The target is the large ribosomal subunit protein eL30: MSTATVELVKAIQTLGKTGQYKIGFNQSKKLVMLGKAKAAVIAANAPPHVKRDLKYYAKLSNIPVIEFPGTNFELGALIGKPFGVSSMVIIDPGQSNILDLAREVSGNE

The starting binder is a nanobody, numbered sequentially along its chain: QLQLVESGGGLVQAGGSMRLSCAASRNINILSVGWHRQAPGKQRELVAKIFADATYYADSVKGRFTISRDNTKNTVYLQMNSLKVEDTAVYYCAADEFMEGKTYWGQGTQVTVSS

Modelled complex:
């Protein structure tokens, strides 16, 4: 297991406990376009159009995208939901360092 | 590498109970662990899985089976109650190390439910 893997898992769990977020593709897209999202998180098994569109809107809004390597089951579990979460956006990270991790992943080329 | 060893299978009468164990050779805290089963002539199917505090159950076992985890023993359990003849199958433990895209499988344990 890599250290980055453990840090991301813990950051998502802390976001779920202490932060503010919205789940679902339509709500995620809307909030990114309105400039209210600080980052997007996408599960590995999200439908291709969800991945394409959220990455596109996030680029236009200049916010990072976190490509979570687990499925919607694992992503939903980490934020304490009993259902799968294919995509979500962060409104307030709370006590999570997830935005710091997201900016490192997004870094400049 | 991760090794998974199933135990607890055997013969049980319909209506009975049985608990399966899946012991892992290392820490499984960030792994998605589940039980699959394969009845004769059937495709292998997911029965239950657990990750963090979340669980999933196939419709055919909801309310009868409970998956749980003891992280101090690196062990996942499947408690099977109200067993039916159609629950007869080889039960496999699987762990998904999704950050590396790898799934580990145990050798399986036979569960036979007699009428």
């Amino acid at each position: 297991m890599s250290t980055a893997t453990v840090e991301l898992v813990k950051a998502i769990q802390t976001l779920g406990k202490t932060g503010q977020y919205k789940i679902g593709f339509n709500q995620s897209k809307k909030l990114v376009m309105l400039g209210k999202a600080k980052a997007a998180v996408i599960a590995a098994n999200a439908p291709p159009h969800v991945k394409r569109d959220l990455k596109y809107y996030a680029k236009l809004s200049n916010i990072p995208v976190i490509e979570f390597p687990g499925t919607n089951f694992e992503l939903g579990a980490l934020i304490g939901k009993p259902f799968g979460v294919s995509s979500m956006v962060i409104i307030d990270p709370g006590q999570s360092n997830i935005l710091d991790l997201a900016r490192e992943v997004s870094g400049n080329e | 590498q991760l090794q998974l060893v199933e135990s607890g299978g055997g013969l049980v009468q319909a209506g009975g109970s049985m608990r399966l164990s899946c012991a892992a050779s290392r820490n499984i805290n960030i792994l998605s662990v589940g039980w699959h089963r394969q009845a004769p002539g059937k495709q292998r199917e997911l029965v239950a899985k657990i990750f963090a505090d979340a669980t999933y159950y196939a419709d055919s076992v909801k309310g009868r089976f409970t998956i749980s985890r003891d992280n101090t023993k690196n062990t996942v359990y499947l408690q099977m109650n109200s067993l039916k003849v159609e629950d007869t199958a080889v039960y496999y433990c699987a762990a998904d190390e999704f950050m590396e895209g790898k799934t580990y499988w145990g050798q399986g344990t036979q569960v036979t439910v007699s009428s």

Every structure and binding outcome here is a prediction from a modeled interface, not a measurement.

We begin in the binder's CDR3 with E97->K, at a glutamate that rests against the target's M1. This mutant is predicted to destabilize the complex severely. It has no reliable placement on the target, and the charge reversal may be responsible, though a contact with methionine hardly explains that.

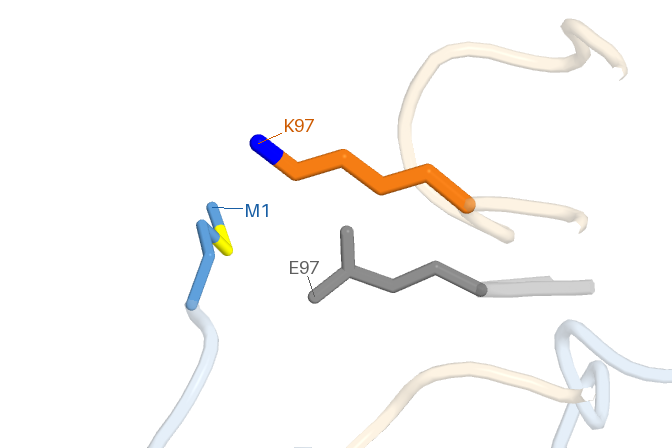
E97->K beside target M1, with the old side chain in gray, the new one in orange and the target in blue. Each close-up shows one of several predicted models, with close polar atoms joined by dashes; the text goes by what most predictions agree on, which may be fewer bonds.

E97->I replaces the same neighbor of target M1 with a branched hydrocarbon. The result is a large predicted loss, again with an uncertain pose. Since neither a positive nor a nonpolar side chain substitutes, the glutamate may help organize the loop.

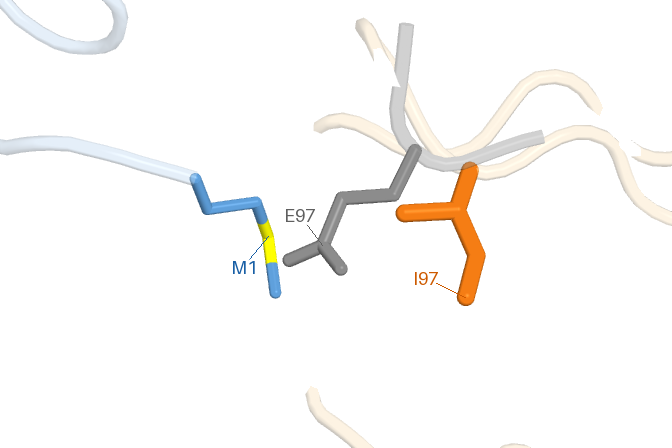
E97->I beside target M1.

In CDR1, I30->Y changes an isoleucine that also touches the target's M1. It is predicted to stabilize the complex and becomes the current lead. Y30 lies against target V6 and V9, while binder M99 picks up V9 and binder L31 leaves M1. The longer side chain probably reaches a hydrophobic face of this target helix.

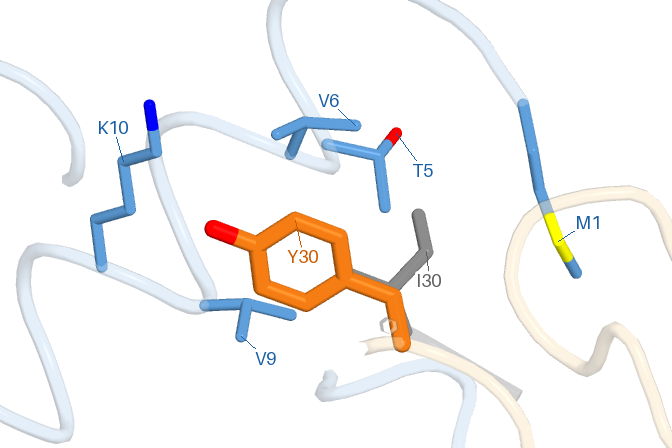
I30->Y with target M1, V6 and V9.

Carrying Y30 forward, we try T55->L in CDR2, where the threonine only grazes target F73. Here we get a predicted loss. The leucine finds no lasting partner and binder M99 slips off target V9, suggesting an indirect effect on how the nanobody sits.

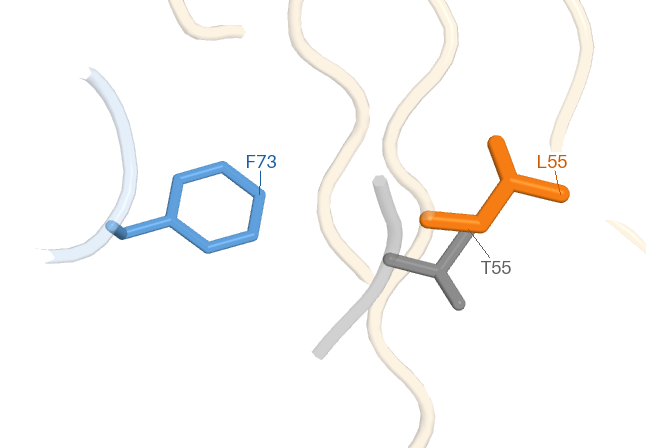
T55->L near target F73.

F98->L alters a CDR3 ring that nestles against the target's F68, P69, G70 and E74. The predicted loss is large, and the binder can no longer be placed with confidence. Leucine is still hydrophobic, but it presumably covers this surface less fully than a broad, flat ring.

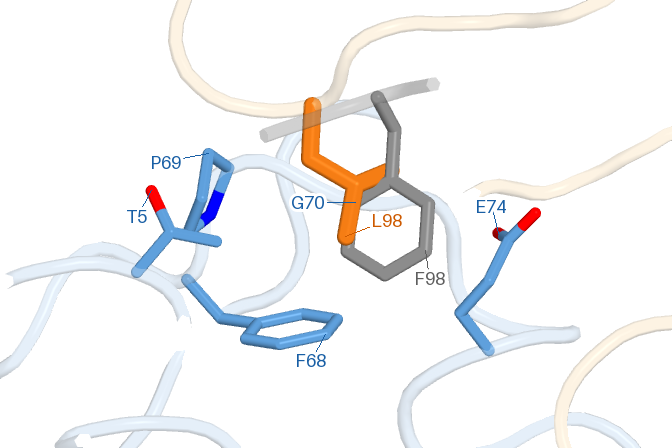
F98->L with target F68, P69, G70 and E74.

What about A54->I, which enlarges a CDR2 residue touching target F73 and A77? It is predicted to destabilize the complex strongly. No dependable pose emerges, so we can only infer that alanine fits a space too tight for isoleucine.

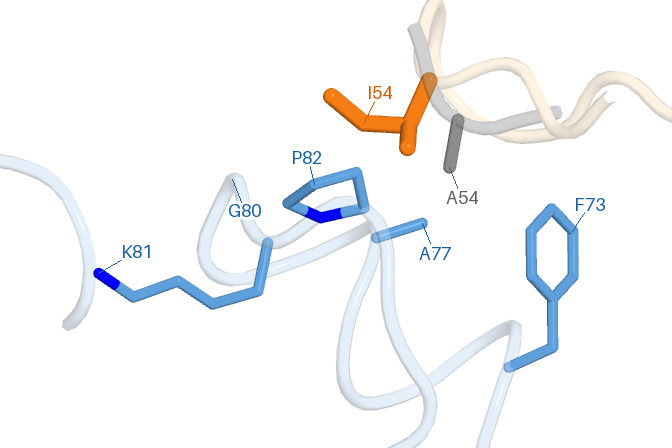
A54->I with target F73, A77 and K81.

F51->I + F98->H changes two binder rings together. F51, in CDR2, covers target F73, E74, A77 and L78, while F98 meets target F68, P69, G70 and E74. The pair brings a large predicted loss and leaves the docking unresolved. Removing one ring and making the other polar could both weaken packing, but this mutant cannot divide the blame.

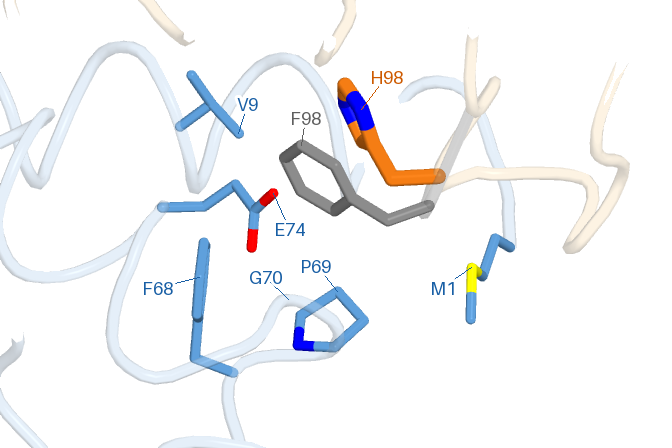
F98->H, overlaid on the earlier design's pose, with target F68, P69, G70 and E74.

F51->Y adds a hydroxyl to the ring lying on target F73, E74, A77 and L78. This is predicted to destabilize the complex. The tyrosine keeps those neighbors, and binder K49 gains a salt bridge to target E74, but binder Y30 loses target V6 and V9. Accommodating the hydroxyl may shift the nanobody, at a cost the salt bridge does not repay.

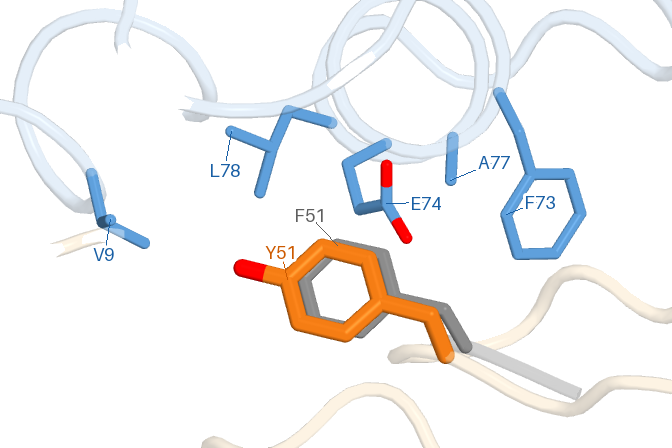
F51->Y with target F73, E74, A77 and L78.

F51->L offers that same target helix a smaller, nonaromatic side chain. We see a large predicted loss, with no trustworthy pose. Since tyrosine at least preserves the local contacts, ring shape seems to matter here.

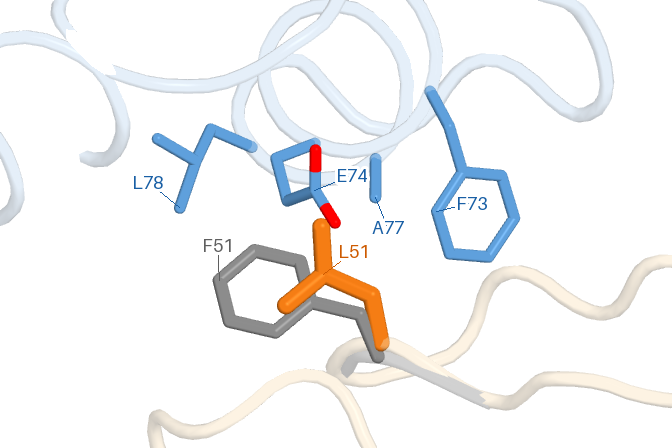
F51->L, overlaid on the earlier design's pose, with target F73, E74, A77 and L78.

F98->E puts a carboxylate where the ring meets target F68, P69, G70 and E74. The mutation is predicted to destabilize the complex greatly. Its contacts cannot be read reliably, but it probably gives up nonpolar packing while bringing a negative charge close to the target's E74.

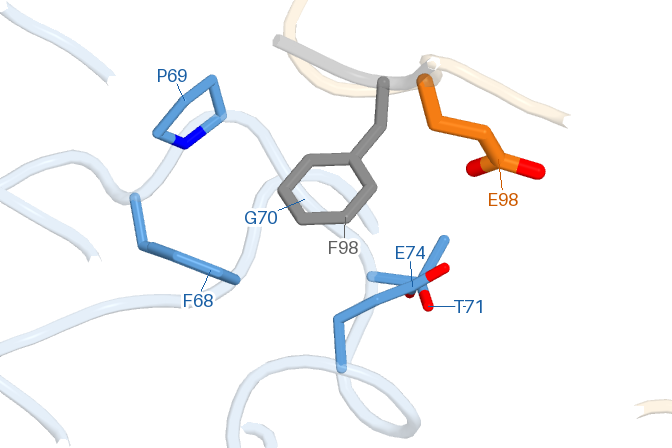
F98->E with target F68, P69, G70 and E74.

Y30->F removes the hydroxyl from the binder ring resting on target V6 and V9. A large predicted loss follows, and the pose becomes uncertain. The contacts do not explain this, since phenylalanine should suit those valines too.

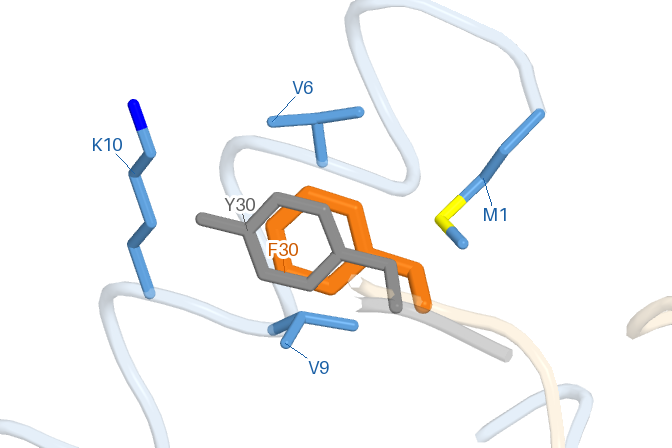
Y30->F with target M1, V6 and V9.

L31->I + A52->L changes a CDR1 residue and a CDR2 residue, neither in consistent contact with the target. The predicted gain is large, and this mutant becomes the current lead. L52 reaches target A77 and L78, while I31 still has no regular partner. Binder Y30 trades target V6 for packing and a hydrogen bond with Q13, and binder F98 adds target V9. The new leucine plausibly extends the hydrophobic patch, but I31 could be reshaping CDR1, so the credit belongs to the pair.

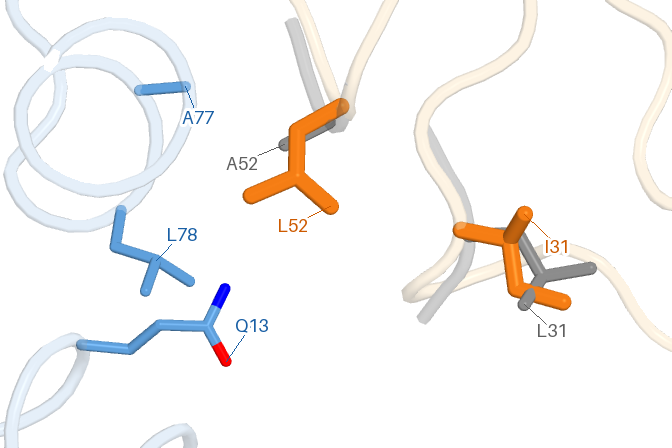
L31->I + A52->L with target Q13, A77 and L78.

With both mutations retained, Y56->F trims a CDR2 tyrosine that just brushes target F73. Predicted stability is essentially unchanged, so the current lead stays. The phenylalanine makes the same glancing contact, suggesting that the hydroxyl contributes little.

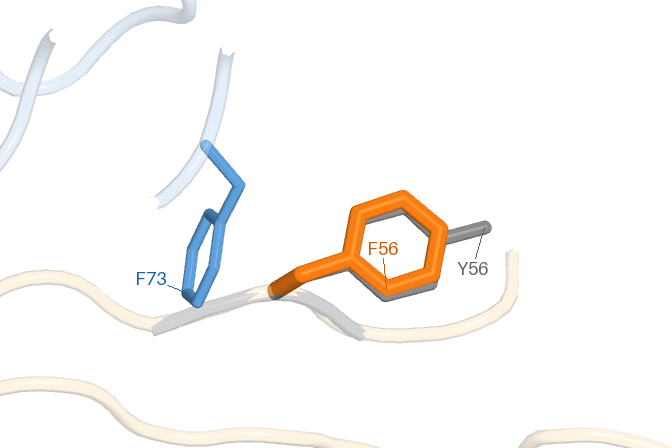
Y56->F near target F73.

S32->T adds a methyl group to a CDR1 serine that touches target E74 and hydrogen-bonds to it. This is predicted to stabilize the complex, and T32 joins the current lead. Threonine keeps the hydrogen bond and leans on target F73, although binder L52 loses target A77. The methyl likely adds packing while the hydroxyl goes on serving the carboxylate.

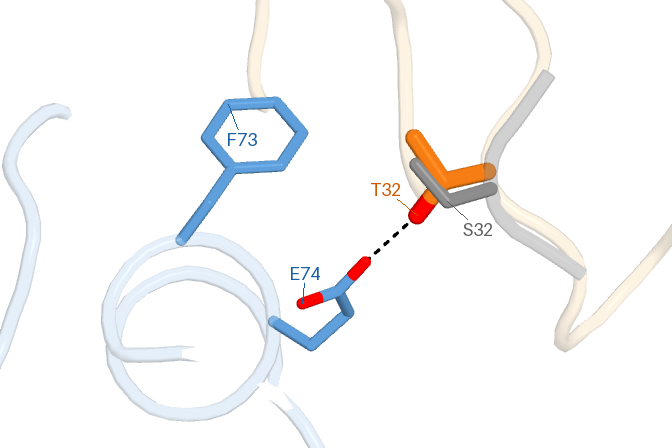
S32->T with target F73 and E74.

K49->E reverses the charge of a CDR2 lysine lying against target F73. The outcome is a large predicted loss. Glutamate still touches F73, so the likelier cause is electrostatic: the neighboring target residue, E74, is also negative.

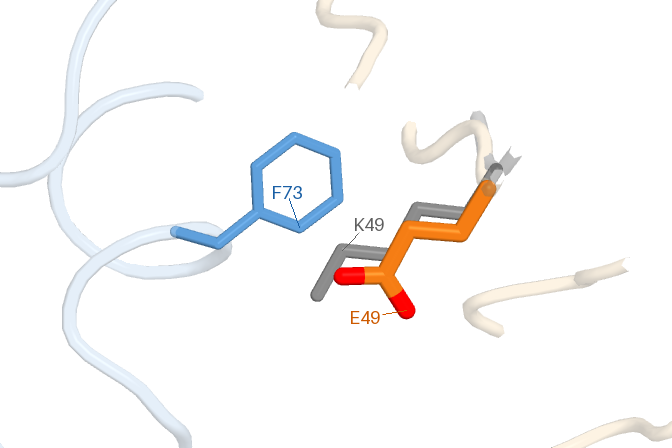
K49->E beside target F73.

T32->I replaces the threonine that contacts target F73 and hydrogen-bonds to E74. It is predicted to destabilize the complex sharply. Isoleucine presses against E74 without a hydrogen bond and loses F73, though binder L52 regains target A77. Serine and threonine both offer the carboxylate a hydroxyl, which appears to be the key feature.

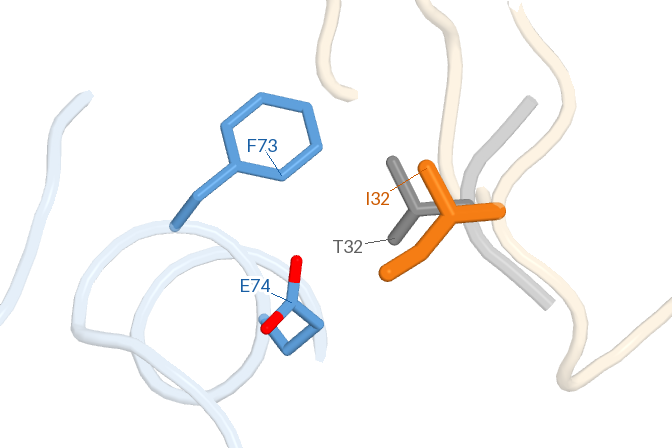
T32->I with target F73 and E74.

We now apply F98->L to the current lead, where the ring touches target V9 as well as F68, P69, G70 and E74. It gives a predicted loss, milder than before. Leucine keeps F68 and E74 and adds target M1, but gives up the rest. Binder Y30 shifts its packing from target Q13 to M1, and binder M99 moves from V9 to P69. Perhaps the surrounding interface now holds the pose despite the smaller side chain.

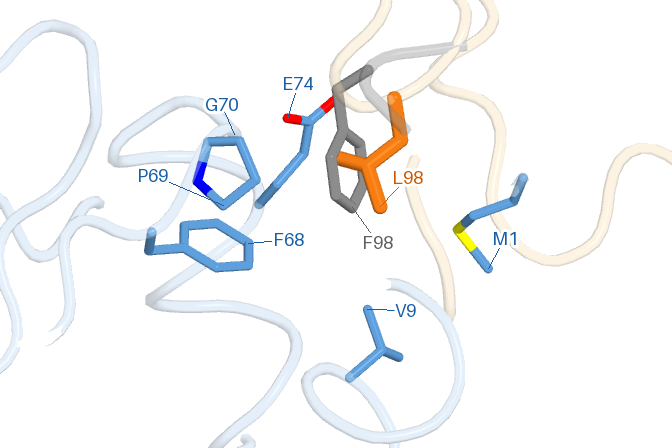
F98->L with target M1, V9, F68, P69, G70 and E74.

I50->P + E100->R changes a CDR2 residue that skims target F73 and a CDR3 residue that touches target M1. Together they are predicted to destabilize the complex heavily, and no clear binding mode remains. Proline could distort the backbone, or the charge reversal could disturb CDR3.

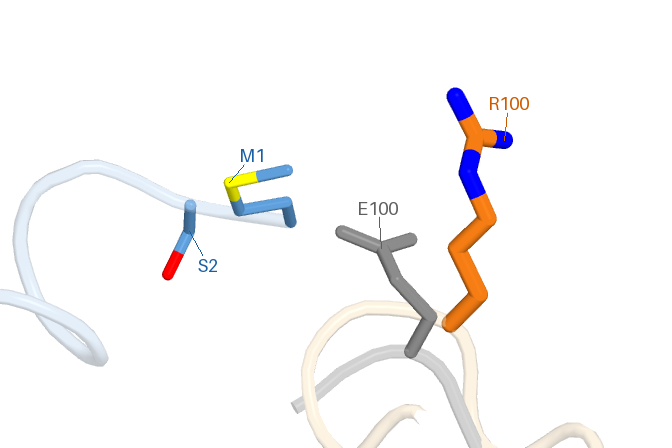
E100->R, overlaid on the earlier design's pose, with target M1 and S2.

E100->R alone changes only the glutamate beside target M1. There is no appreciable predicted gain or loss, and the current lead stands. Arginine keeps the M1 contact, which points to the proline, alone or in combination, as the trouble in the double mutant.

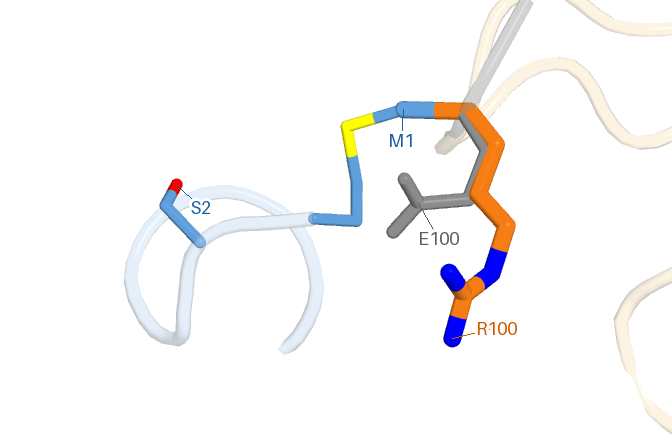
E100->R with target M1 and S2.

The best design overall carries I30->Y + L31->I + S32->T + A52->L, a large predicted gain over the start with a confidently modeled interface: QLQLVESGGGLVQAGGSMRLSCAASRNINYITVGWHRQAPGKQRELVAKIFLDATYYADSVKGRFTISRDNTKNTVYLQMNSLKVEDTAVYYCAADEFMEGKTYWGQGTQVTVSS

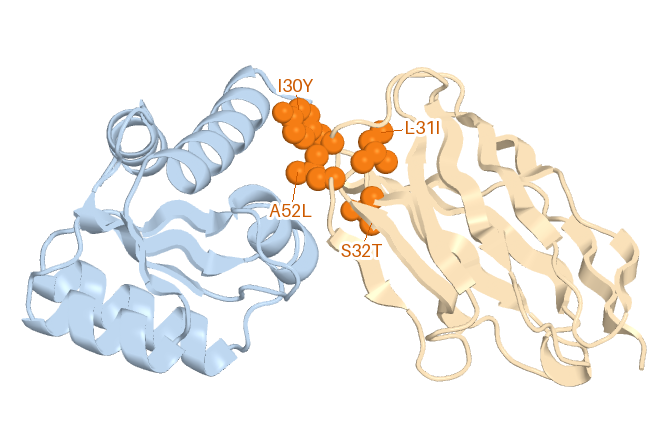
The whole final complex, with the target in pale blue, the binder in pale orange and side chains that differ from the start as orange spheres.

So what does this target want? The predictions favor a mostly hydrophobic interface built around two binder phenylalanines: F51 on the target helix bearing F73, E74, A77 and L78, and F98 against target V9, F68, P69, G70 and E74. Around them, they favor tyrosine at binder position 30, reaching target V9 and Q13, and a small hydroxyl-bearing residue at 32, preferably threonine, for target E74. Binder I31 and L52 are favored as a pair, with L52 on target L78. Binder M99 covers target T5, V6 and V9, though no mutant tests it.

The predictions also favor keeping the binder's small A54, its K49 and T55, and its E97, while positions 56 and 100 tolerate the substitutions tried. They argue against replacing either central phenylalanine, removing the hydroxyl at 30 or 32, placing a negative charge at 49 or 98 and, probably, putting proline at 50.